# Editing a minibinder against a molybdopterin oxidoreductase

An exposed β-strand offers backbone hydrogen bonds to almost any partner, so a selective binder must also suit the side chains around it. On this target, a molybdopterin oxidoreductase from Lentisphaerota (possibly a single domain of it), those surroundings mix greasy helical surface with charged arginines.

Target sequence: MKKHTRICIVCPAGCHLEILENDDGSFTVSGNTCPRGKAYALNEMRDPRRVVTAVVPVNSAKTACLPVRTDAPLPVALIDRLLKKLYSMRLEVPVKAGMVLIRDFEGTSVNVVLTRGAEE

The starting minibinder, 68 residues long: DNFRGKKLYVARIFYEEKDKDKVKARVQVFDENDNLLKKETLTKEEIRKQFGFEYDDPPKYFDFYFYR

Predicted structure:
């Protein structure tokens, strides 16, 4: 039996959800104050996706890395691959915020963009 | 490489709906097995100092992935 916790983002209450994974693979949800919180929790267990914020190495006198983010939610199963790809890269200055570093990652239509630039 | 001997973590950063200036956020840190390691309330400046990133116009909720 596996326990997960989430903060519900679909209603104003901001409920602290507890999600128990039963031995048969079903989920039991508690802590929700409305039906939408339960549906949110179940979807999180079936097809979890996240906007990923992370860093990428850079050859710069000012910093060792720069922040990046995905421009859409990425399947959680792909996050480790995305991070390993980012850490294998090394940007050369100058670079600007908004630059697309990875386009259409793993065929997901998700891009990775630089959120802060570096001149030197 | 940067992840050699390091483990993956995620900081889930959540601003209150009524906090339109996004002054403080609830921050939850999880390990790669989805275990909650800590919860705290941090200012935007404290998040920048603790996690080393800058997010010009952060959404109400986002996840920051990092190795340590």
């Amino acid at each position: 039996m596996k326990k997960h916790t989430r903060i519900c983002i679909v209603c104003p209450a901001g409920c602290h959800l507890e999600i128990l994974e039963n031995d048969d693979g079903s989920f039991t949800v508690s802590g929700n104050t409305c039906p939408r919180g339960k549906a949110y929790a179940l979807n999180e267990m079936r097809d979890p996706r996240r906007v990923v914020t992370a860093v990428v190495p850079v050859n710069s006198a000012k910093t060792a890395c720069l922040p990046v983010r995905t421009d859409a939610p990425l399947p959680v199963a792909l996050i480790d691959r995305l991070l390993k790809k980012l850490y294998s890269m090394r940007l050369e200055v100058p670079v600007k915020a908004g630059m697309v570093l990875i386009r259409d990652f793993e065929g997901t239509s998700v891009n990775v963009v630089l959120t802060r630039g570096a001149e030197e | 490489d940067n992840f050699r001997g390091k483990k993956l973590y995620v900081a889930r950063i959540f601003y209150e709906e009524k906090d339109k200036d996004k002054v403080k956020a609830r921050v939850q840190v999880f390990d790669e097995n989805d275990n909650l390691l800590k919860k705290e309330t941090l200012t935007k400046e404290e998040i920048r100092k603790q996690f080393g990133f800058e997010y010009d116009d952060p959404p109400k909720y986002f996840d920051f992935y990092f190795y340590r």

At the outset, the binder's fourth strand pairs with the backbone of target T53, while binder F3, Y65 and Y67 lean on a target helix. All structures here are computed, so every effect on binding is a prediction rather than a measurement.

Each variant is made from the incumbent, the best design so far, and compared with it. Edited residues always belong to the binder.

## D34→R and K39→E

Loop residue D34 forms a salt bridge with target R6, and K39, on the third strand, grazes target H16. What happens when both charges are reversed?

The pair is predicted to be beneficial and is carried forward. R34 rests against target R6 despite their like charges, E39 still grazes H16, and binder Y55 gains contact with target T115. The added packing may outweigh the lost bridge, but neither edit can be credited alone.

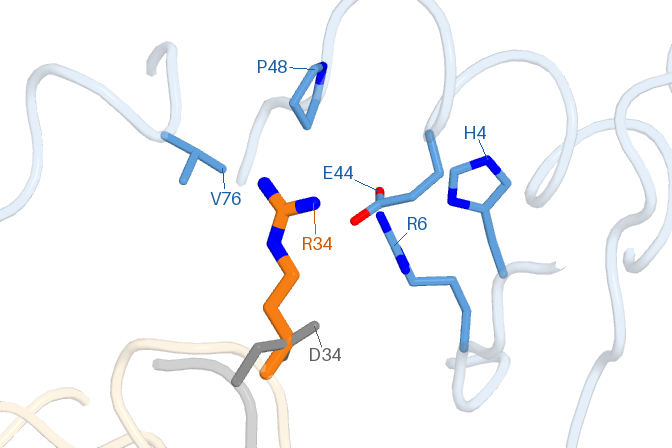
D34→R near target H4, R6, E44, P48 and V76, with the old side chain gray, the new one orange and target residues blue. Here and below, any dashes link polar atoms that lie close in one sampled model; a bond that most other predictions lack is treated as absent in the text.

## D63→E

On the fourth strand, D63 bonds to the backbone of target T53 and pairs with the charge of target R50. Does one more methylene matter?

It is predicted to be beneficial, and E63 joins the incumbent. Both interactions persist, so the contacts show no clear cause; perhaps glutamate reaches the arginine with less strain.

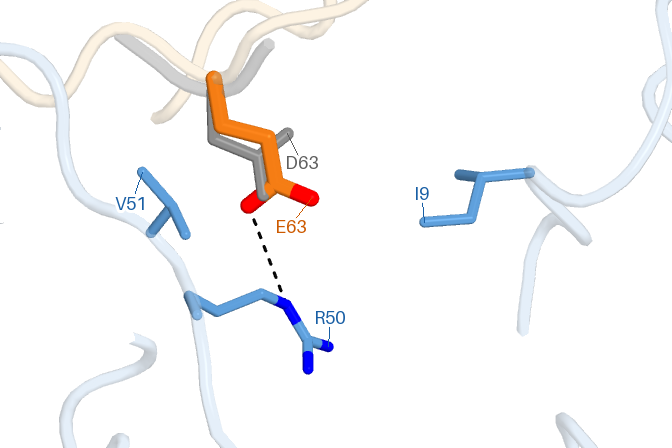
D63→E beside target I9, R50 and V51.

## E16→L

E16 sits in a loop with no lasting target contact. How does a hydrophobic leucine fare there?

The edit is predicted to be deleterious and is dropped. L16 only brushes target P12. Elsewhere, binder F53 gains packing against target T53, while binder Y65 loses it against target R50. The leucine probably stays too exposed to repay the loss of a well-solvated charge.

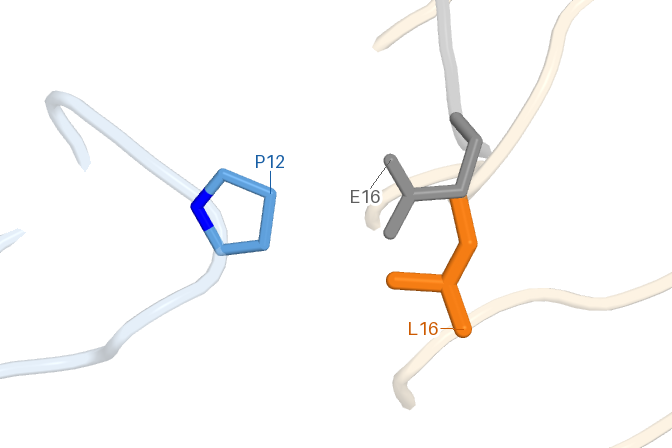
E16→L beside target P12.

## P58→E

P58, in the loop before the fourth strand, has no steady partner on the target. What follows from making it glutamate?

This is predicted to be strongly deleterious, and the incumbent stays. The variant cannot be placed reliably on the target, so there are no new contacts to read. Proline restricts the backbone, and this version of the binder may depend on that restraint.

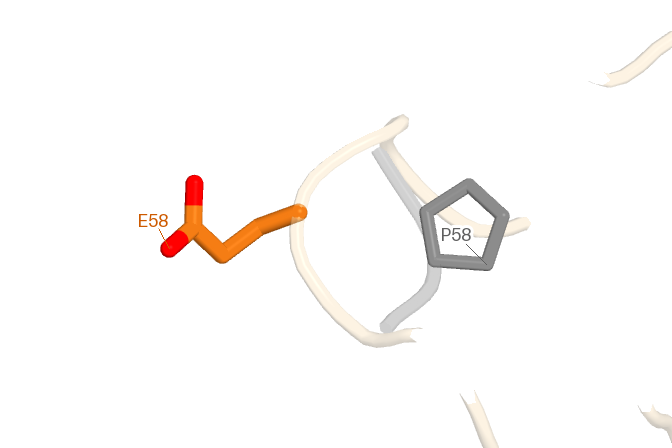
P58→E overlaid on the earlier design's pose, with no target residue near enough to draw.

## Y55→F

In the same loop, Y55 lies against target T53. What if it keeps its ring and sheds its hydroxyl?

Small as it is, the edit is predicted to be strongly deleterious and is set aside. No dependable binding mode emerges. The hydroxyl may support the loop's shape, although no hydrogen bond to the target accounts for its importance.

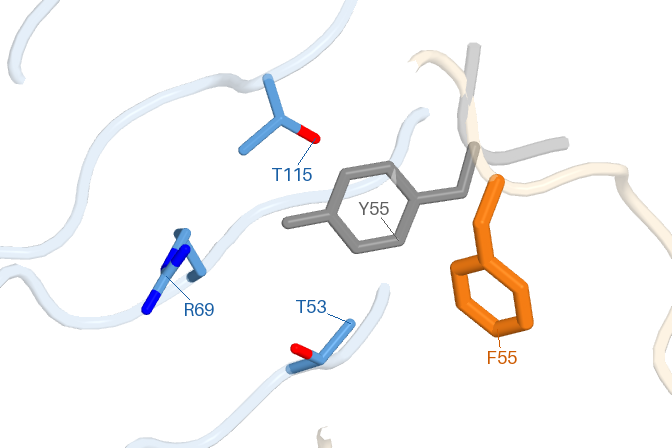
Y55→F on the earlier design's pose, with target T53, R69 and T115.

## Q28→S and P58→E

Q28, on the second strand, lightly touches target I7, while P58 makes no stable contact. How does a shorter polar side chain combine with the loop glutamate?

Together they are predicted to be strongly deleterious, leaving the binder's placement uncertain and the incumbent unchanged. P58→E alone behaves similarly, so this says little about serine.

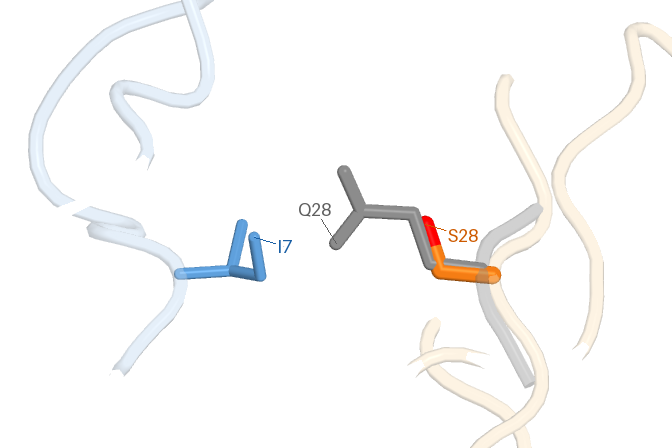
Q28→S on the earlier design's pose, near target I7.

## Y55→F and P58→E

Y55 meets target T53, and nearby P58 lacks a regular partner. Can two edits in one loop offset each other?

The combination is predicted to be strongly deleterious, and neither edit is kept. As with each alone, no trustworthy complex appears, so there is no sign of compensation.

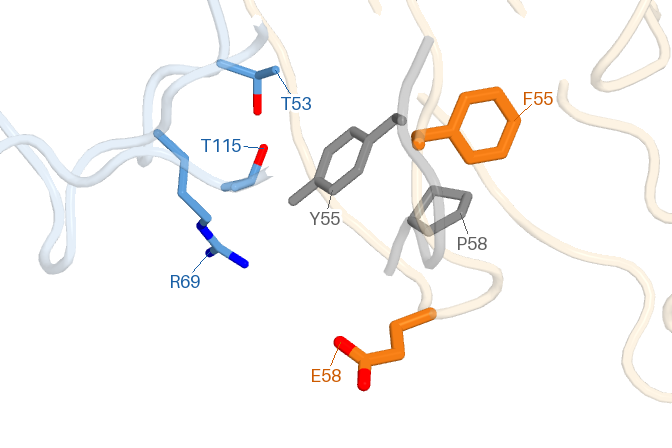
Y55→F and P58→E on the earlier design's pose, with target T53, R69 and T115.

## R12→S and F66→M

On the first strand, R12 lies near the like charge of target R50; on the fourth, F66 skims target Y87. What comes of removing both the charge and the ring?

The variant is predicted to be strongly deleterious and is discarded, with no clear bound arrangement. Any relief from repulsion may be outweighed by damage to the binder's own sheet, though the two effects cannot be separated.

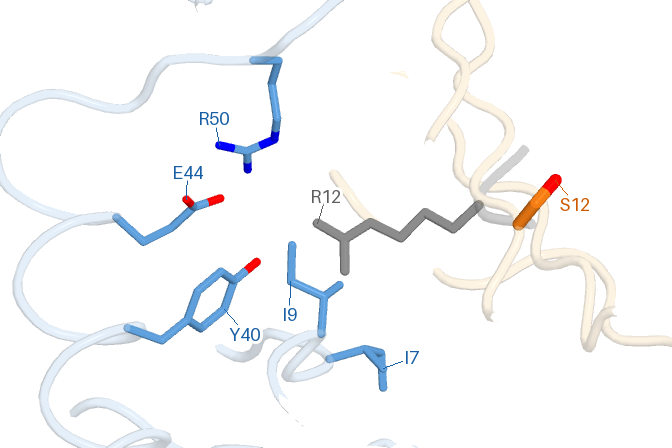
R12→S on the earlier design's pose, among target I7, I9, Y40, E44 and R50.

## D56→T

Loop residue D56 presses against target R116 and forms a salt bridge with it. Can an uncharged polar residue take its place?

Threonine is predicted to be strongly deleterious, so D56 remains. The variant has no reliable orientation on the target, plausibly because a hydroxyl cannot replace the carboxylate's attraction to arginine.

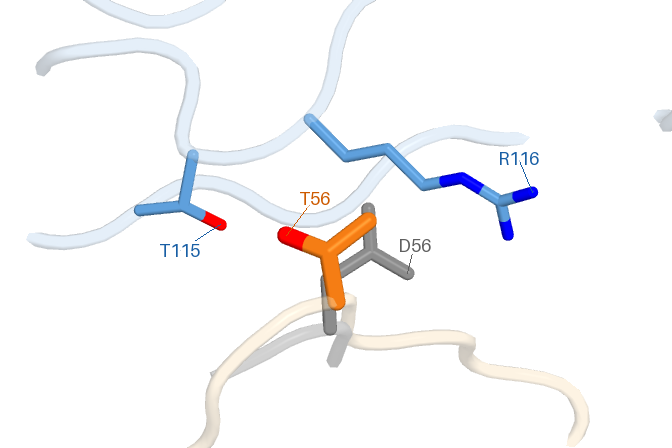
D56→T on the earlier design's pose, beside target T115 and R116.

## F53→L and P58→E

Loop residue F53 makes glancing contact with target V55 and P67, whereas P58 has no consistent contact. How does a smaller hydrophobe work alongside the glutamate?

This pairing is predicted to be strongly deleterious, and the incumbent holds. No convincing complex is modelled, and the effect of leucine cannot be told apart from that of P58→E.

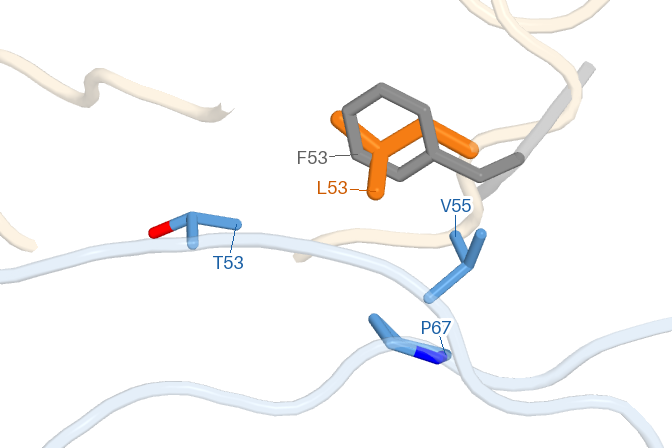
F53→L on the earlier design's pose, with target T53, V55 and P67.

## R34→D, F53→L and P58→E

R34 rests on the like-charged target R6, F53 grazes target V55 and P67, and P58 has no steady partner. What if the same two loop edits come with the original aspartate at position 34?

The trio is predicted to be strongly beneficial and becomes the incumbent. E58 forms a salt bridge with target R69, and L53 lightly touches target T53, V55 and P67. D34 has no lasting contact, and binder Y55 loses its packing on target T53.

The new bridge plausibly contributes. Yet only R34→D separates this variant from the previous one, so that edit is decisive in this background, for reasons the contacts do not reveal. An edit's predicted value can depend heavily on its company.

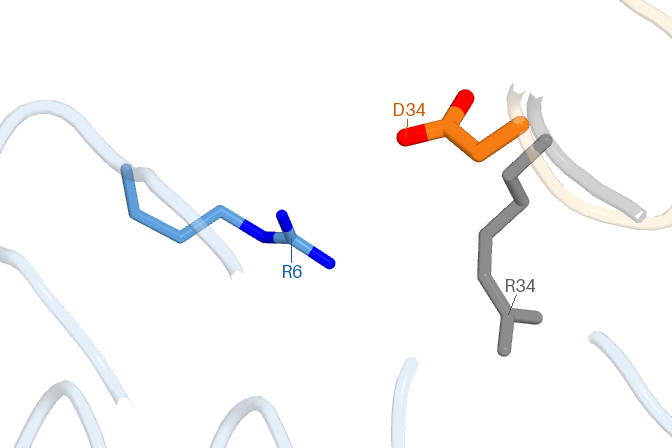
R34→D beside target R6.

## L8→E, E54→R and F62→H

First-strand L8 brushes target I79 and L83, loop residue E54 lies against target R116 in a salt bridge, and fourth-strand F62 covers target T53. How does the interface take two more polar side chains and a charge reversal?

The set is predicted to be strongly deleterious and is not kept; its bound geometry is unresolved. Repulsion between R54 and target R116 is one candidate cause, and lost hydrophobic packing is another.

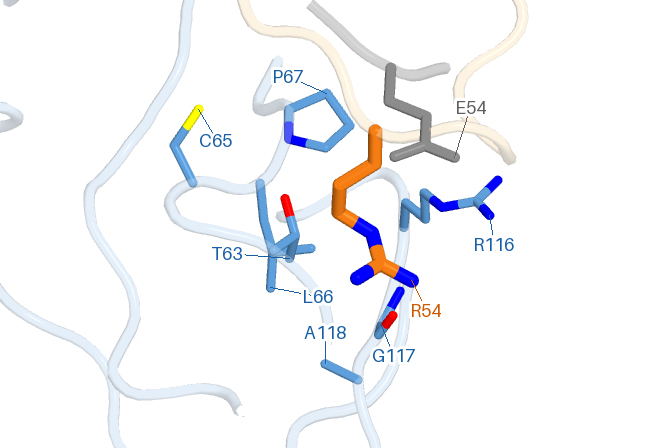
E54→R on the earlier design's pose, with target residues including C65, P67 and R116.

## L53→R and F62→Y

L53 skims target T53, V55 and P67, and F62 sits against that same threonine. What do a positive charge and an added hydroxyl do here?

They are predicted to be strongly deleterious as a pair, with no credible placement, so the incumbent stands. Arginine may suit this largely nonpolar patch poorly, or the tyrosine may crowd the paired strands.

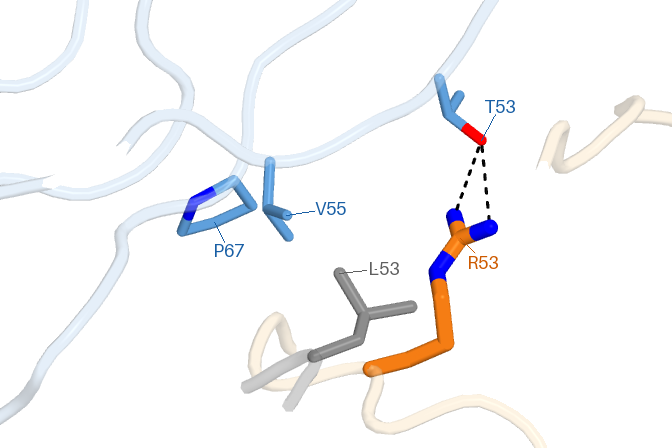
L53→R near target T53, V55 and P67.

## R12→A and E54→D

R12 is still close to target R50, and E54 both packs and pairs with target R116. What happens when both side chains shrink, with the acid retained?

The result is predicted to be strongly deleterious, and both edits are dropped. No firm binding mode is found. Aspartate may fall short of R116, but both variants that remove R12 fare badly, so that residue could matter too.

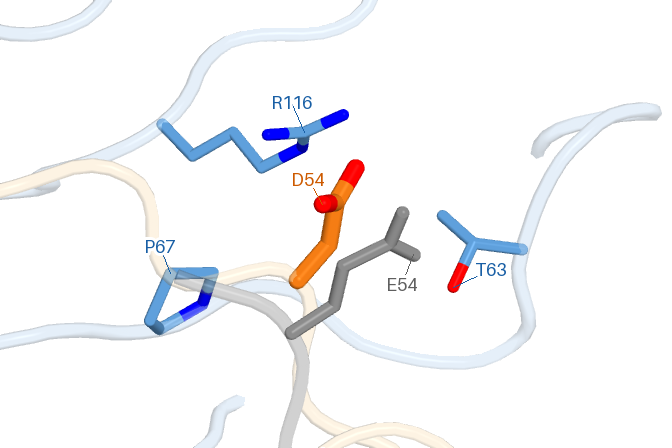
E54→D on the earlier design's pose, with target T63, P67 and R116.

## Q28→S

In the present incumbent, Q28 makes no persistent target contact. Does serine alone make a difference?

It is predicted to be deleterious, and Q28 stays. S28 also lacks a target partner, although binder Y67 gains a hydrogen bond to the backbone of target D80. These contacts do not explain the loss; glutamine may better support the binder's second strand.

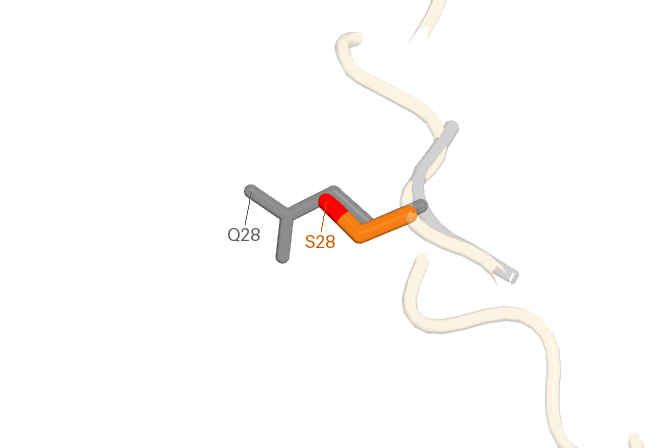
Q28→S, with no target residue close enough to show.

## Y55→F

Y55 now only grazes target P67 and R116. Is its hydroxyl dispensable in this setting?

Its removal is again predicted to be strongly deleterious, with no dependable complex, and tyrosine is retained. The same outcome in two backgrounds suggests a role in organizing the loop.

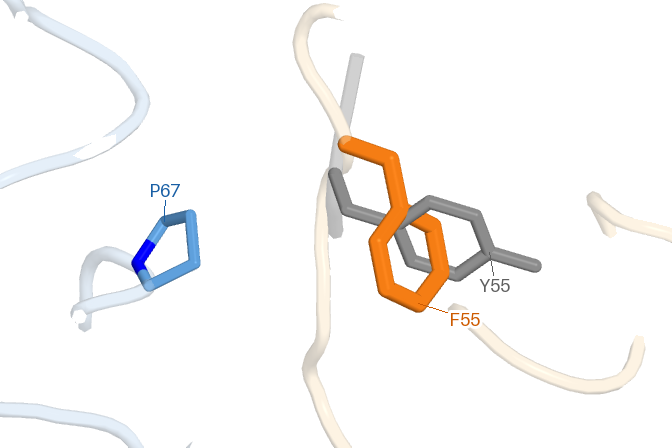
Y55→F on the earlier design's pose, near target P67.

## F3→Q and E54→L

Loop residue F3 lies across K84 and Y87 of the target helix, while E54 holds target R116. What if the first turns polar and the second hydrophobic?

The exchange is predicted to be strongly deleterious and is not adopted. Q3 keeps contact with target Y87 but loses K84. L54 merely brushes target P67 and R116, with no salt bridge. Both losses could contribute.

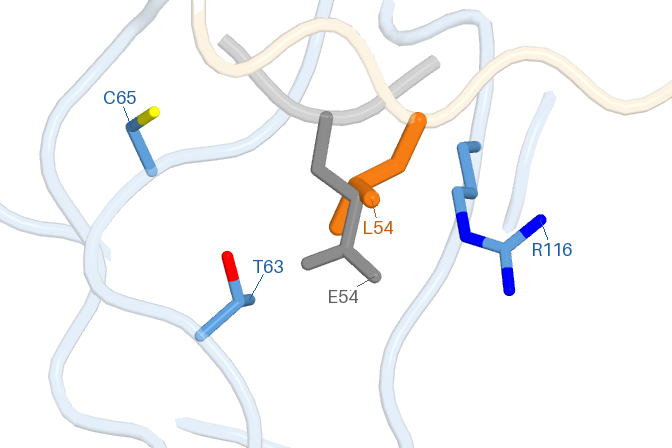
E54→L with target T63, C65 and R116.

## L8→F, P59→I and E63→A

L8 lightly touches target I79 and L83, loop residue P59 rests on target R69, and E63 bonds to the backbone of target T53. How do three nonpolar replacements fare?

Collectively they are predicted to be strongly deleterious, and the incumbent is unchanged. No reliable complex is available to single out a cause. Alanine can still make backbone bonds but favors strands weakly, isoleucine may loosen the loop, and phenylalanine may be too bulky.

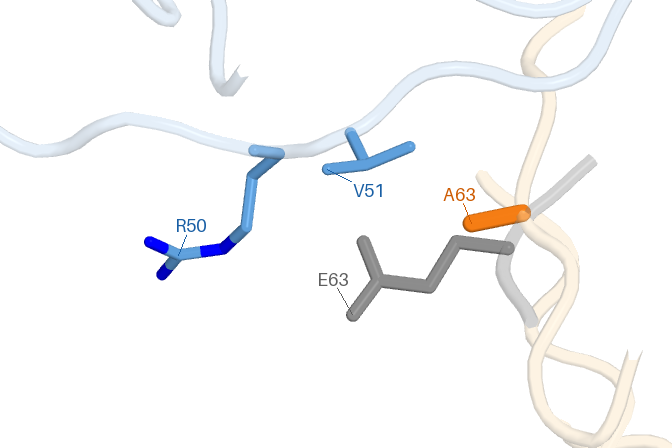
E63→A on the earlier design's pose, beside target R50 and V51.

## What this target wants from a binder

The best design overall comes from the R34→D, F53→L and P58→E variant. It differs from the start by K39→E, F53→L, P58→E and D63→E, a set predicted to be strongly beneficial, and its interface is modelled with confidence.

Final sequence: DNFRGKKLYVARIFYEEKDKDKVKARVQVFDENDNLLKEETLTKEEIRKQFGLEYDDEPKYFEFYFYR

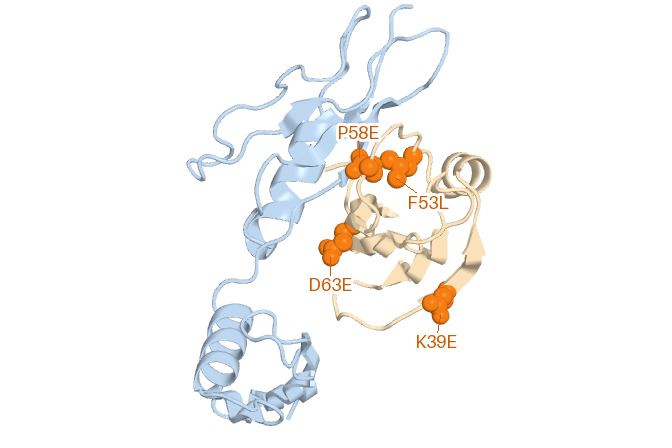
The whole final complex, with the target pale blue, the binder pale orange and side chains that differ from the start as orange spheres.

The predictions favor a binder strand that pairs with the backbone of target T53 through positions 63 and 65, with glutamate preferred to aspartate at 63. Aromatic side chains surround this pairing. Binder F62 covers target T53, F64 spans target T53 to V55, and F3, Y65 and Y67 together cover target I79, L83, K84 and Y87, with Y67 also hydrogen-bonding to target D80. Support for these rings is mostly structural, since none is edited alone.

They also favor an acidic loop facing the target's arginines: binder E54 and D56 at target R116, and binder E58, with P59 beside it, at target R69. E58 is favored only in the variant that also carries L53 and D34.

The clearest edits to avoid are Y55→F and D56→T, followed by E16→L and Q28→S. Evidence from combined edits also argues for caution in replacing binder R12, E54 or F62. Residues with little target contact can still matter to predicted binding, so each edit is best judged within the whole design.